Researcher: The binder covers a surface of strands, short helices and loops, where hydrophobic side chains lie among charged ones. It belongs to a Rhodococcus pyridoxamine 5'-phosphate oxidase N-terminal domain-containing protein.

The target sequence, possibly a single domain, is: MTITGTGLDTLLVDRPKEYCERVHHRLVTEQVVWFTTVNSRGVAAPNPVWFYWDGARIVVAHDNRAHRLAHLRRNSGIVLHFDCGSHGRDIVVMEGKAELATTPDIGPDAGYLEKYRRPIDEMFGGVESFLQSHRALTFIEPTRLRGW

The starting minibinder is: GYLSEEDLEKIRELIERLREVVEKFEELSDEEEAKEYIELVKELAKYDNDIAKMVAKIYANVVKRAGGDKKAKRELLLKKLDFVKMFVMELEY

Here is the predicted structure of the unmutated complex.
């Protein structure tokens, strides 16, 4: 048997059922995740971001002026983690490589837009305005998961 | 980026002042809250037009959605201002 995928279910295969359910629940329901890139000085640069789990990959849209875009062009390695609570109760840390989209006409997945439809409308005036300021996307397939 | 650390610090201070005004909304008349909020939006615009426009749109849209419910308006505005903090973080070096 050859296991060639790095999909989330493969990373969770030996974990307790309750933890697997919490990871999936958080991927679907959390509004914000910490997205950490490596800057030009080799230092971790975490930022809170909106994200969408499409069932296989995490999708992040980036402001056109975001400095992390330059980080990602130099080093595609990233870490994603959720808040763990004041006492570290629920730990989810994901490693991966950010695949930066090279076709600027492609916007985020319809699921991303529906997840954030209300704040997009209220903060940007609609999807068109949001997409004009957020033309870069990254797609992240988790390759390692840490936590419990 | 084109925003200095000094400008980013001013933007962060103004966003916190916006939160303070919103937290007092139940103590303010509708006219007083709009005046204080708009004054801070004008100050934000001195540093970044995109952030100022976002904050202004948030107020207009949330006021419309909340109707006359002051508590709902406060809660919705604070949540959206928290998202604004996230978007400001993207602009840091």
């Amino acid at each position: 048997m050859t296991i060639t995928g790095t999909g989330l279910d493969t990373l969770l295969v030996d974990r307790p059922k309750e933890y697997c359910e919490r990871v999936h629940h958080r991927l679907v329901t959390e509004q914000v995740v910490w997205f950490t890139t490596v800057n030009s000085r080799g230092v971790a640069a975490p930022n809170p971001v909106w994200f969408y789990w499409d069932g296989a990959r995490i999708v992040v849209a980036h402001d056109n002026r975001a400095h992390r875009l330059a980080h990602l062009r130099r080093n595609s390695g990233i870490v994603l983690h959720f808040d763990c609570g004041s006492h570290g109760r629920d730990i989810v840390v994901m490693e991966g490589k950010a695949e930066l989209a090279t076709t600027p006409d492609i916007g985020p997945d319809a699921g991303y837009l529906e997840k954030y439809r209300r704040p997009i409308d209220e903060m940007f005036g609609g999807v068109e305005s949001f997409l004009q300021s957020h033309r870069a996307l990254t797609f992240i397939e988790p390759t390692r998961l840490r936590g419990w | 980026g084109y925003l200095s650390e000094e400008d980013l610090e001013k933007i962060r201070e103004l966003i916190e002042r916006l939160r303070e005004v919103v937290e007092k909304f139940e103590e303010l008349s509708d006219e007083e809250e709009a005046k204080e909020y708009i004054e801070l939006v004008k100050e934000l615009a001195k540093y970044d037009n995109d952030i100022a426009k976002m904050v202004a749109k948030i107020y207009a849209n949330v006021v419309k959605r909340a109707g006359g419910d002051k508590k709902a308006k406060r809660e919705l505005l604070l949540k959206k201002l928290d998202f604004v903090k996230m978007f400001v973080m993207e602009l840091e070096y």

What kind of evidence are we discussing?

Modeller: The structures and the outcomes judged from their interfaces are all computed, not measured. Each design is compared with the incumbent, the best one so far.

Researcher: What does Y2R do, in the binder's opening loop?

Modeller: It is predicted to be neutral. Tyr2 only grazes target Arg65, whereas arginine lies against target His67 and hydrogen bonds to it. The new contacts bring no evident advantage, so the starting design remains the incumbent.

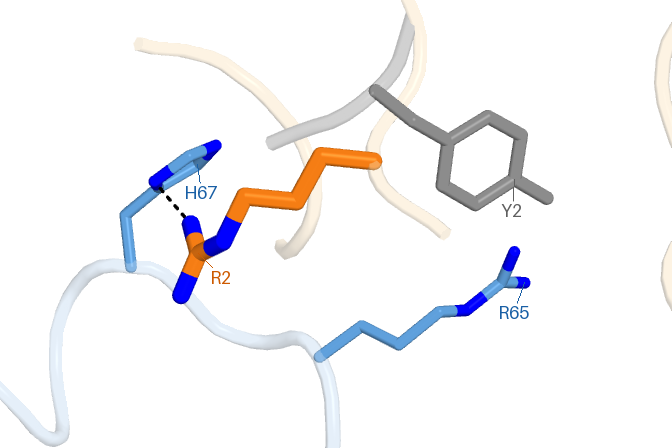
Y2R near target Arg65 and His67, with the old side chain gray, the new one orange and target residues blue. Here and below, any dashes link polar atoms that lie close in one sampled model; a bond that most other predictions lack is treated as absent in the text.

Researcher: And E90D, in the fourth helix?

Modeller: Computed binding is about the same. The shorter aspartate keeps the salt bridge to target Arg68 and still sits near the like charge of target Asp63. It gives up packing against target Ala66 and Arg68 and a backbone hydrogen bond to His67, while binder Met89 gains a hydrogen bond to target Asn47, perhaps in compensation. Glu90 stays.

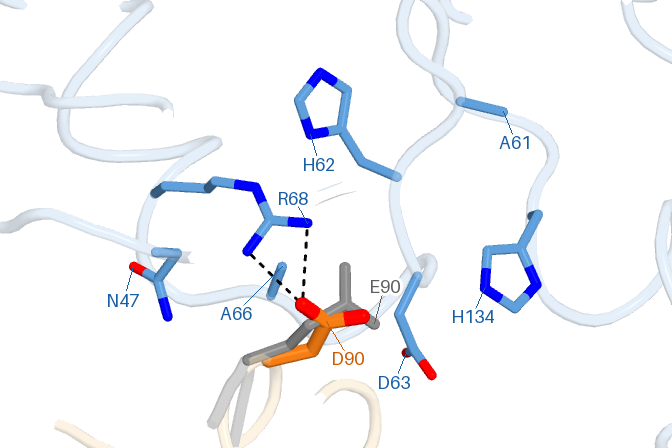
E90D among target residues including Asn47, Asp63, Ala66 and Arg68.

Researcher: How does M86A fare, a turn earlier in that helix?

Modeller: It underperforms badly in silico. Met86 nestles against target Val32, Pro48, Val49 and Trp50, and with alanine the binder cannot be placed reliably. There are no new contacts to read, but a methyl group is probably too small to cover this hydrophobic patch. Methionine is retained.

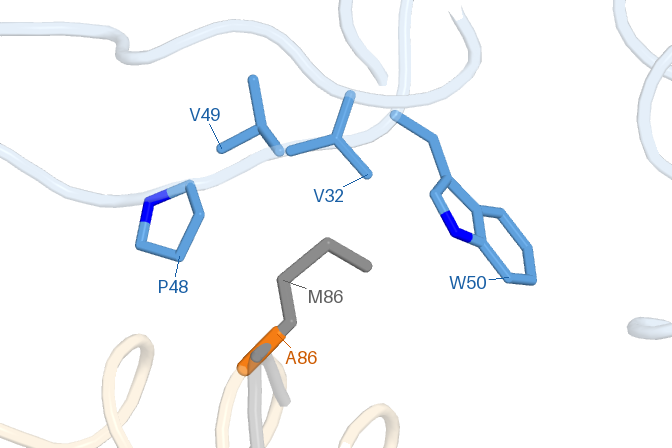
M86A with target Val32, Pro48, Val49 and Trp50.

Researcher: What about F87I, next door?

Modeller: That design is expected to be a weaker binder and is set aside. The Phe87 ring reaches target Trp50, Met123, Phe124 and His134, while isoleucine merely brushes Met123 and Phe124. Hydrophobicity alone seems insufficient, since a short, branched side chain cannot span the same space as a flat ring.

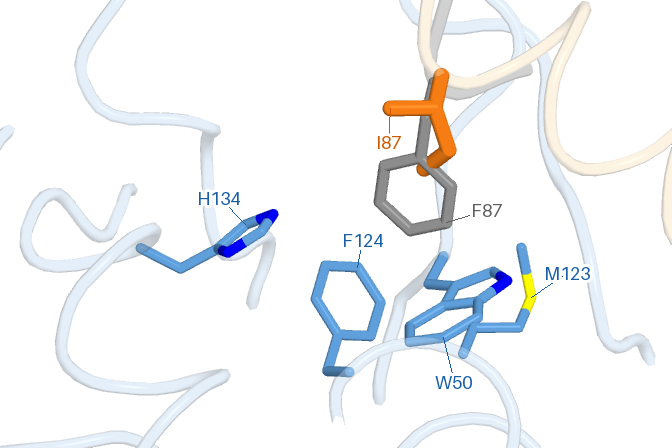
F87I with target Trp50, Met123, Phe124 and His134.

Researcher: What happens with K57T, in the third helix?

Modeller: Computed binding goes up, and this becomes the incumbent. Lys57 lies along target Met123 and Phe124 and hydrogen bonds to the Phe124 backbone; threonine keeps only the Met123 contact. Elsewhere, binder Leu91 now meets target Asp63, and binder Tyr93 hydrogen bonds to target Ser40. The smaller residue may let the binder settle differently, though the local contacts alone do not explain the gain.

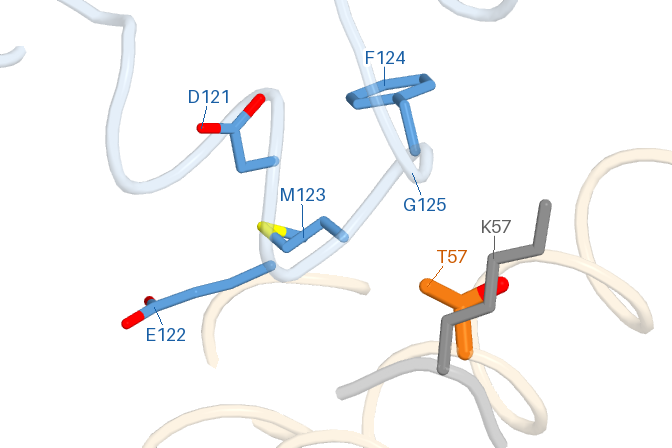
K57T beside target Glu122, Met123, Phe124 and Gly125.

Researcher: And D50P+Y93M, in the third helix and at the binder's tail?

Modeller: The pair is predicted to be deleterious and is dropped. Binder Asp50 forms a salt bridge with target Arg65, which proline cannot make; it just skims target Asp63. Met93 still rests on target His67 but lacks tyrosine's hydrogen bond to Ser40. Either loss could matter, and this design cannot separate them.

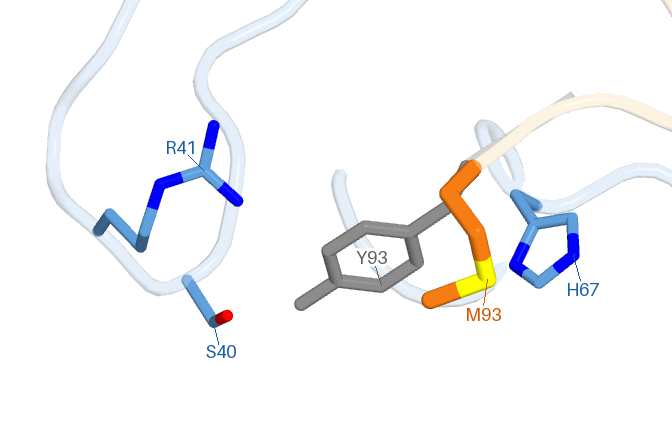
Y93M near target Ser40, Arg41 and His67.

Researcher: What does E90Q do?

Modeller: It performs about as well as the incumbent in silico, so it is not adopted. Glutamine trades the salt bridge with target Arg68 for a hydrogen bond and removes the like charge beside target Asp63. Hydrogen bonds to the Asp63 backbone and target His134 persist. Lost attraction and relieved repulsion may roughly cancel.

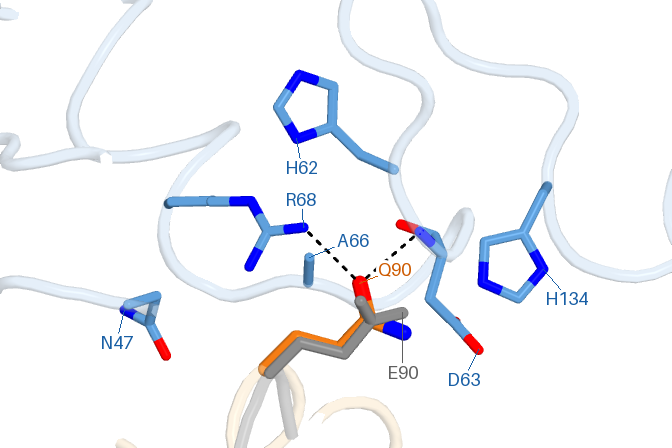
E90Q with target Asp63, Ala66, Arg68 and His134.

Researcher: How about T57F+E90L?

Modeller: Computed binding goes down sharply, with no trustworthy bound arrangement, and the incumbent stands. Thr57 touches target Met123, while Glu90 makes polar contacts with target Asp63, Arg68 and His134. Leucine's side chain cannot hydrogen bond, and phenylalanine might crowd the Met123 region, but neither replacement can be singled out.

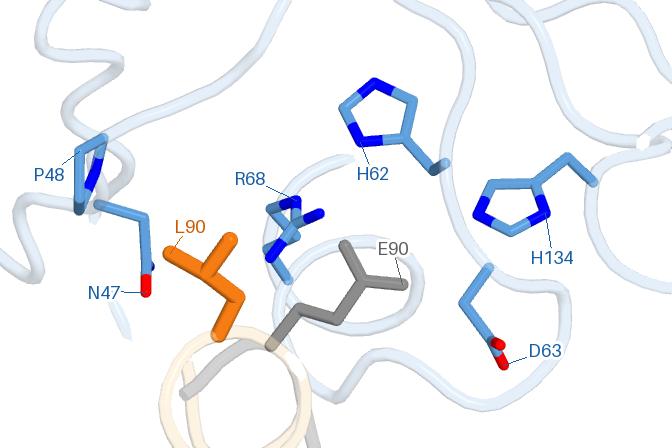
E90L with target residues including Asp63, Arg68 and His134.

Researcher: What comes of F87Y?

Modeller: It underperforms in silico, so Phe87 stays. Tyrosine hydrogen bonds to target Asp63 and still touches Phe124, but loses the packing against target Trp50, Met123 and His134. Its hydroxyl may draw the ring toward a polar partner. Taken with isoleucine, this suggests the site favors both the shape and the nonpolar character of phenylalanine.

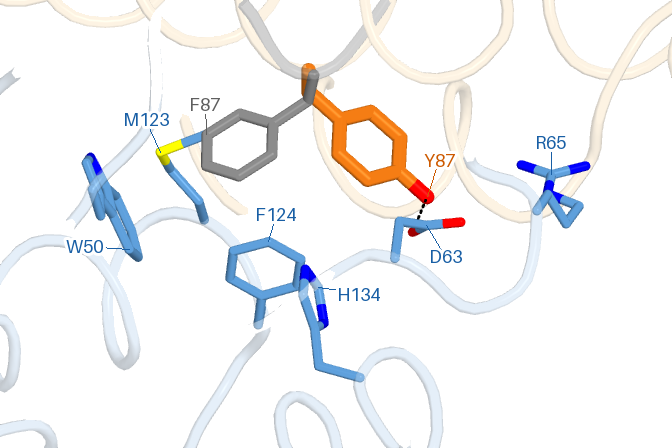
F87Y among target Trp50, Asp63, Met123, Phe124 and His134.

Researcher: And V84F, also in the fourth helix?

Modeller: A weaker binder is expected, and valine is kept. Val84 scarcely reaches target Met123, and phenylalanine does pack against it, but binder Phe87 loses contact with target His134. The added bulk may disturb a neighbor that already fits well.

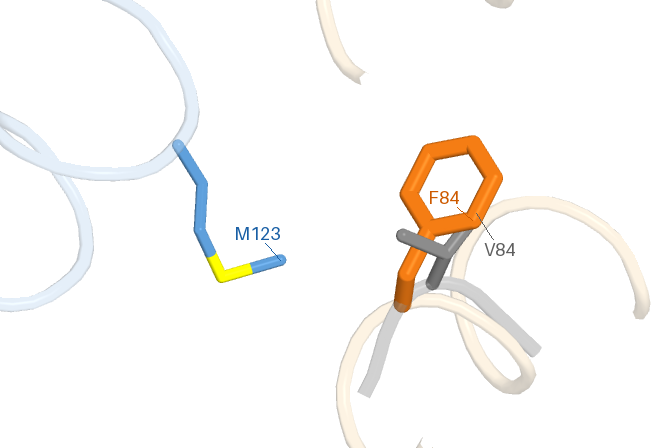
V84F beside target Met123.

Researcher: What is the result of I58V+L91A, in the third and fourth helices?

Modeller: Computed binding goes down, and neither is carried forward. Val58 touches target Met123 as isoleucine does. Ala91 keeps the backbone hydrogen bond to target His67 but loses leucine's packing against target Asp63 and Arg65. That makes position 91 the likelier cause, although the two replacements are not tested separately.

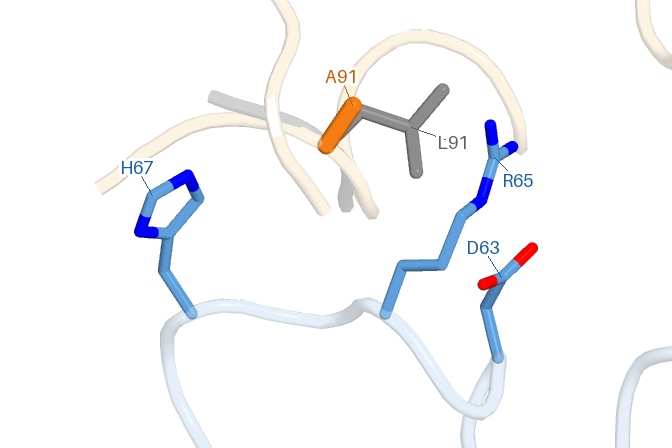
L91A with target Asp63, Arg65 and His67.

Researcher: How does F83Y+E90Q fare, both in the fourth helix?

Modeller: It outperforms the incumbent in silico and takes its place. Phe83 contacts target Met123; tyrosine keeps that and adds packing and a hydrogen bond with target Trp50. Gln90 again hydrogen bonds to target Arg68 in place of the salt bridge. Because E90Q alone is neutral on the same background, F83Y appears to make the difference, though it might depend on glutamine being present.

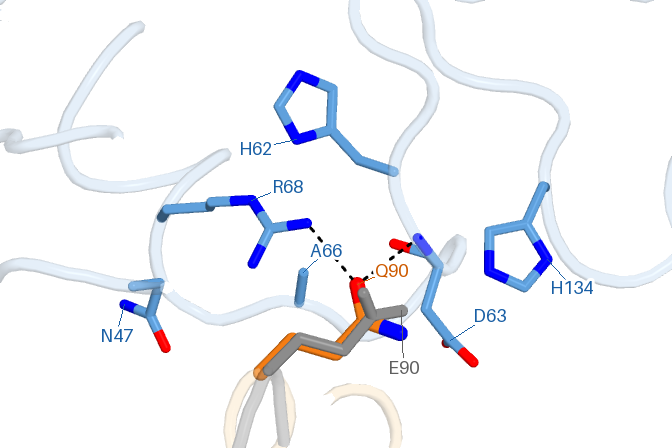
E90Q near target Asp63, Ala66, Arg68 and His134.

Researcher: What about K80Y, further back along that helix?

Modeller: It is predicted to be beneficial and gives a new incumbent. Lys80 forms a salt bridge with target Glu122. Tyrosine hydrogen bonds to that residue instead and lies across target Pro119, Glu122 and Met123, while the binder's Asn61 and Arg65 also gain packing against Glu122. Broader coverage of this target helix plausibly outweighs the lost charge pair. Binder Tyr83 loses its hydrogen bond to target Trp50, so that bond seems dispensable.

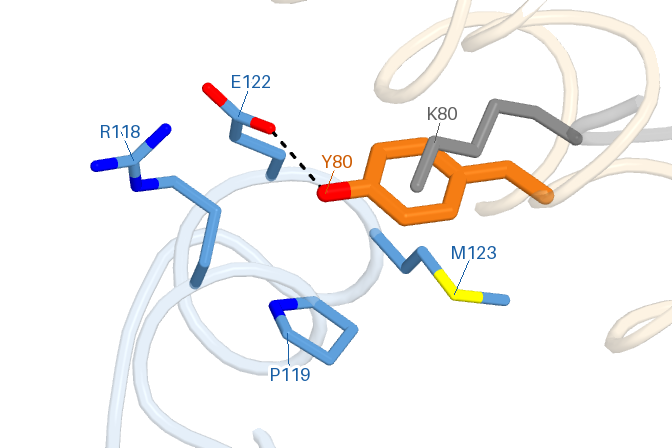
K80Y with target Arg118, Pro119, Glu122 and Met123.

Researcher: And Y93D, at the binder's tail?

Modeller: Computed binding holds about level, and Tyr93 stays. Aspartate rests against target His67 just as tyrosine does. Such different residues behaving alike suggests that this terminal position asks little of its side chain.

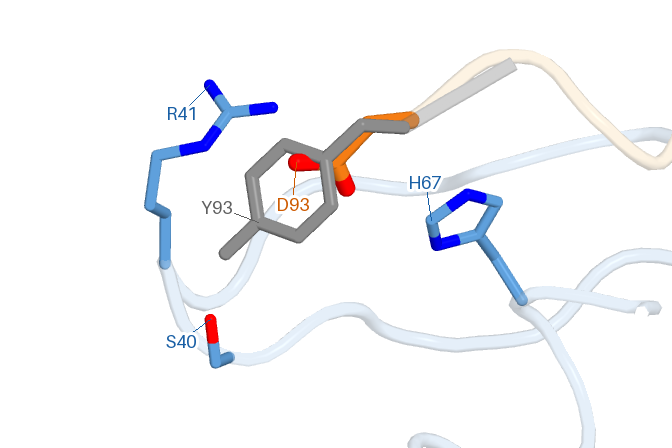
Y93D near target Ser40, Arg41 and His67.

Researcher: What happens with N61S+Y80K?

Modeller: The design underperforms in silico and is not kept. In the third helix, Ser61 preserves asparagine's packing against target Glu122 and the hydrogen bond to its backbone. Lys80 restores the salt bridge but gives up the ring's coverage of target Pro119, Glu122 and Met123. Undoing the favorable K80Y probably explains the decline, though serine may contribute.

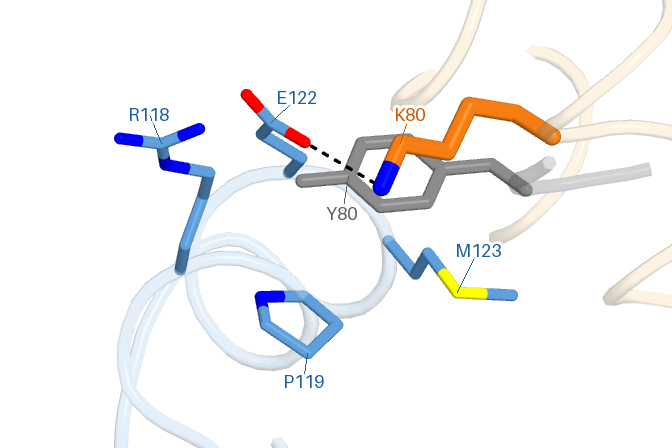
Y80K with target Arg118, Pro119, Glu122 and Met123.

Researcher: What does D50E do?

Modeller: It is predicted to be neutral, leaving the incumbent in place. Glutamate keeps aspartate's salt bridge to target Arg65 and adds some packing against it. Either acid seems able to reach this flexible, positively charged side chain.

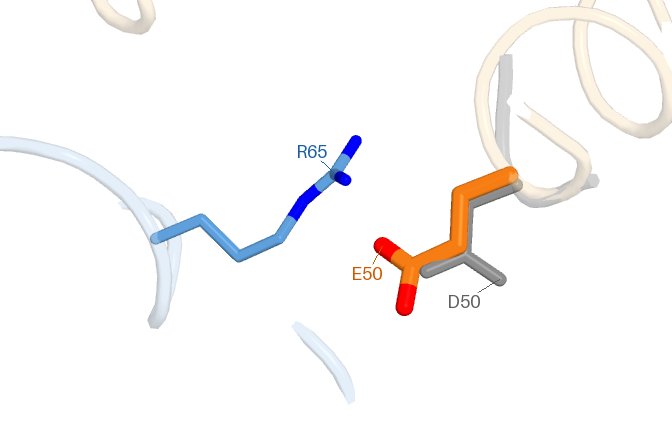
D50E beside target Arg65.

Researcher: Which design is best overall?

Modeller: The one carrying K57T+K80Y+F83Y+E90Q. It is expected to be a far stronger binder than the starting design, and its interface is predicted with confidence.

Its sequence is: GYLSEEDLEKIRELIERLREVVEKFEELSDEEEAKEYIELVKELAKYDNDIAKMVATIYANVVKRAGGDKKAKRELLLKYLDYVKMFVMQLEY

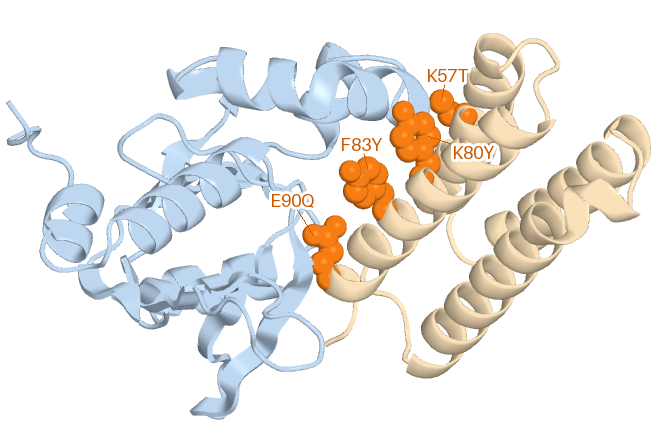
The whole final complex, with the target pale blue, the binder pale orange and side chains that differ from the start as orange spheres.

Researcher: So what does this target want from a binder?

Modeller: The predictions favor a hydrophobic center supplied by the binder's fourth helix. Position 86 suits a long nonpolar side chain covering target Val32, Pro48, Val49 and Trp50, and position 87 suits phenylalanine against target Trp50, Met123 and Phe124. Tyrosines at binder positions 80 and 83 extend the coverage over target Pro119 and Met123. From the third helix, Met54, Thr57 and Ile58 also gather around Met123, with threonine preferred to lysine at 57.

Around that center, the favored design keeps an acid at binder position 50 and leucine at 91, both facing target Arg65. Position 90 accepts glutamate, aspartate or glutamine beside target Arg68, and the binder's ends tolerate the single replacements tried.

The predictions argue against shrinking Met86 to alanine, giving position 87 a branched or hydroxyl-bearing side chain, and putting a bulky ring at 84. Proline at 50, alanine at 91, phenylalanine at 57 and leucine at 90 are suspect too, although each appears only in a pair. An extra hydrogen bond is no guarantee of better computed binding, especially when it comes at the cost of central packing.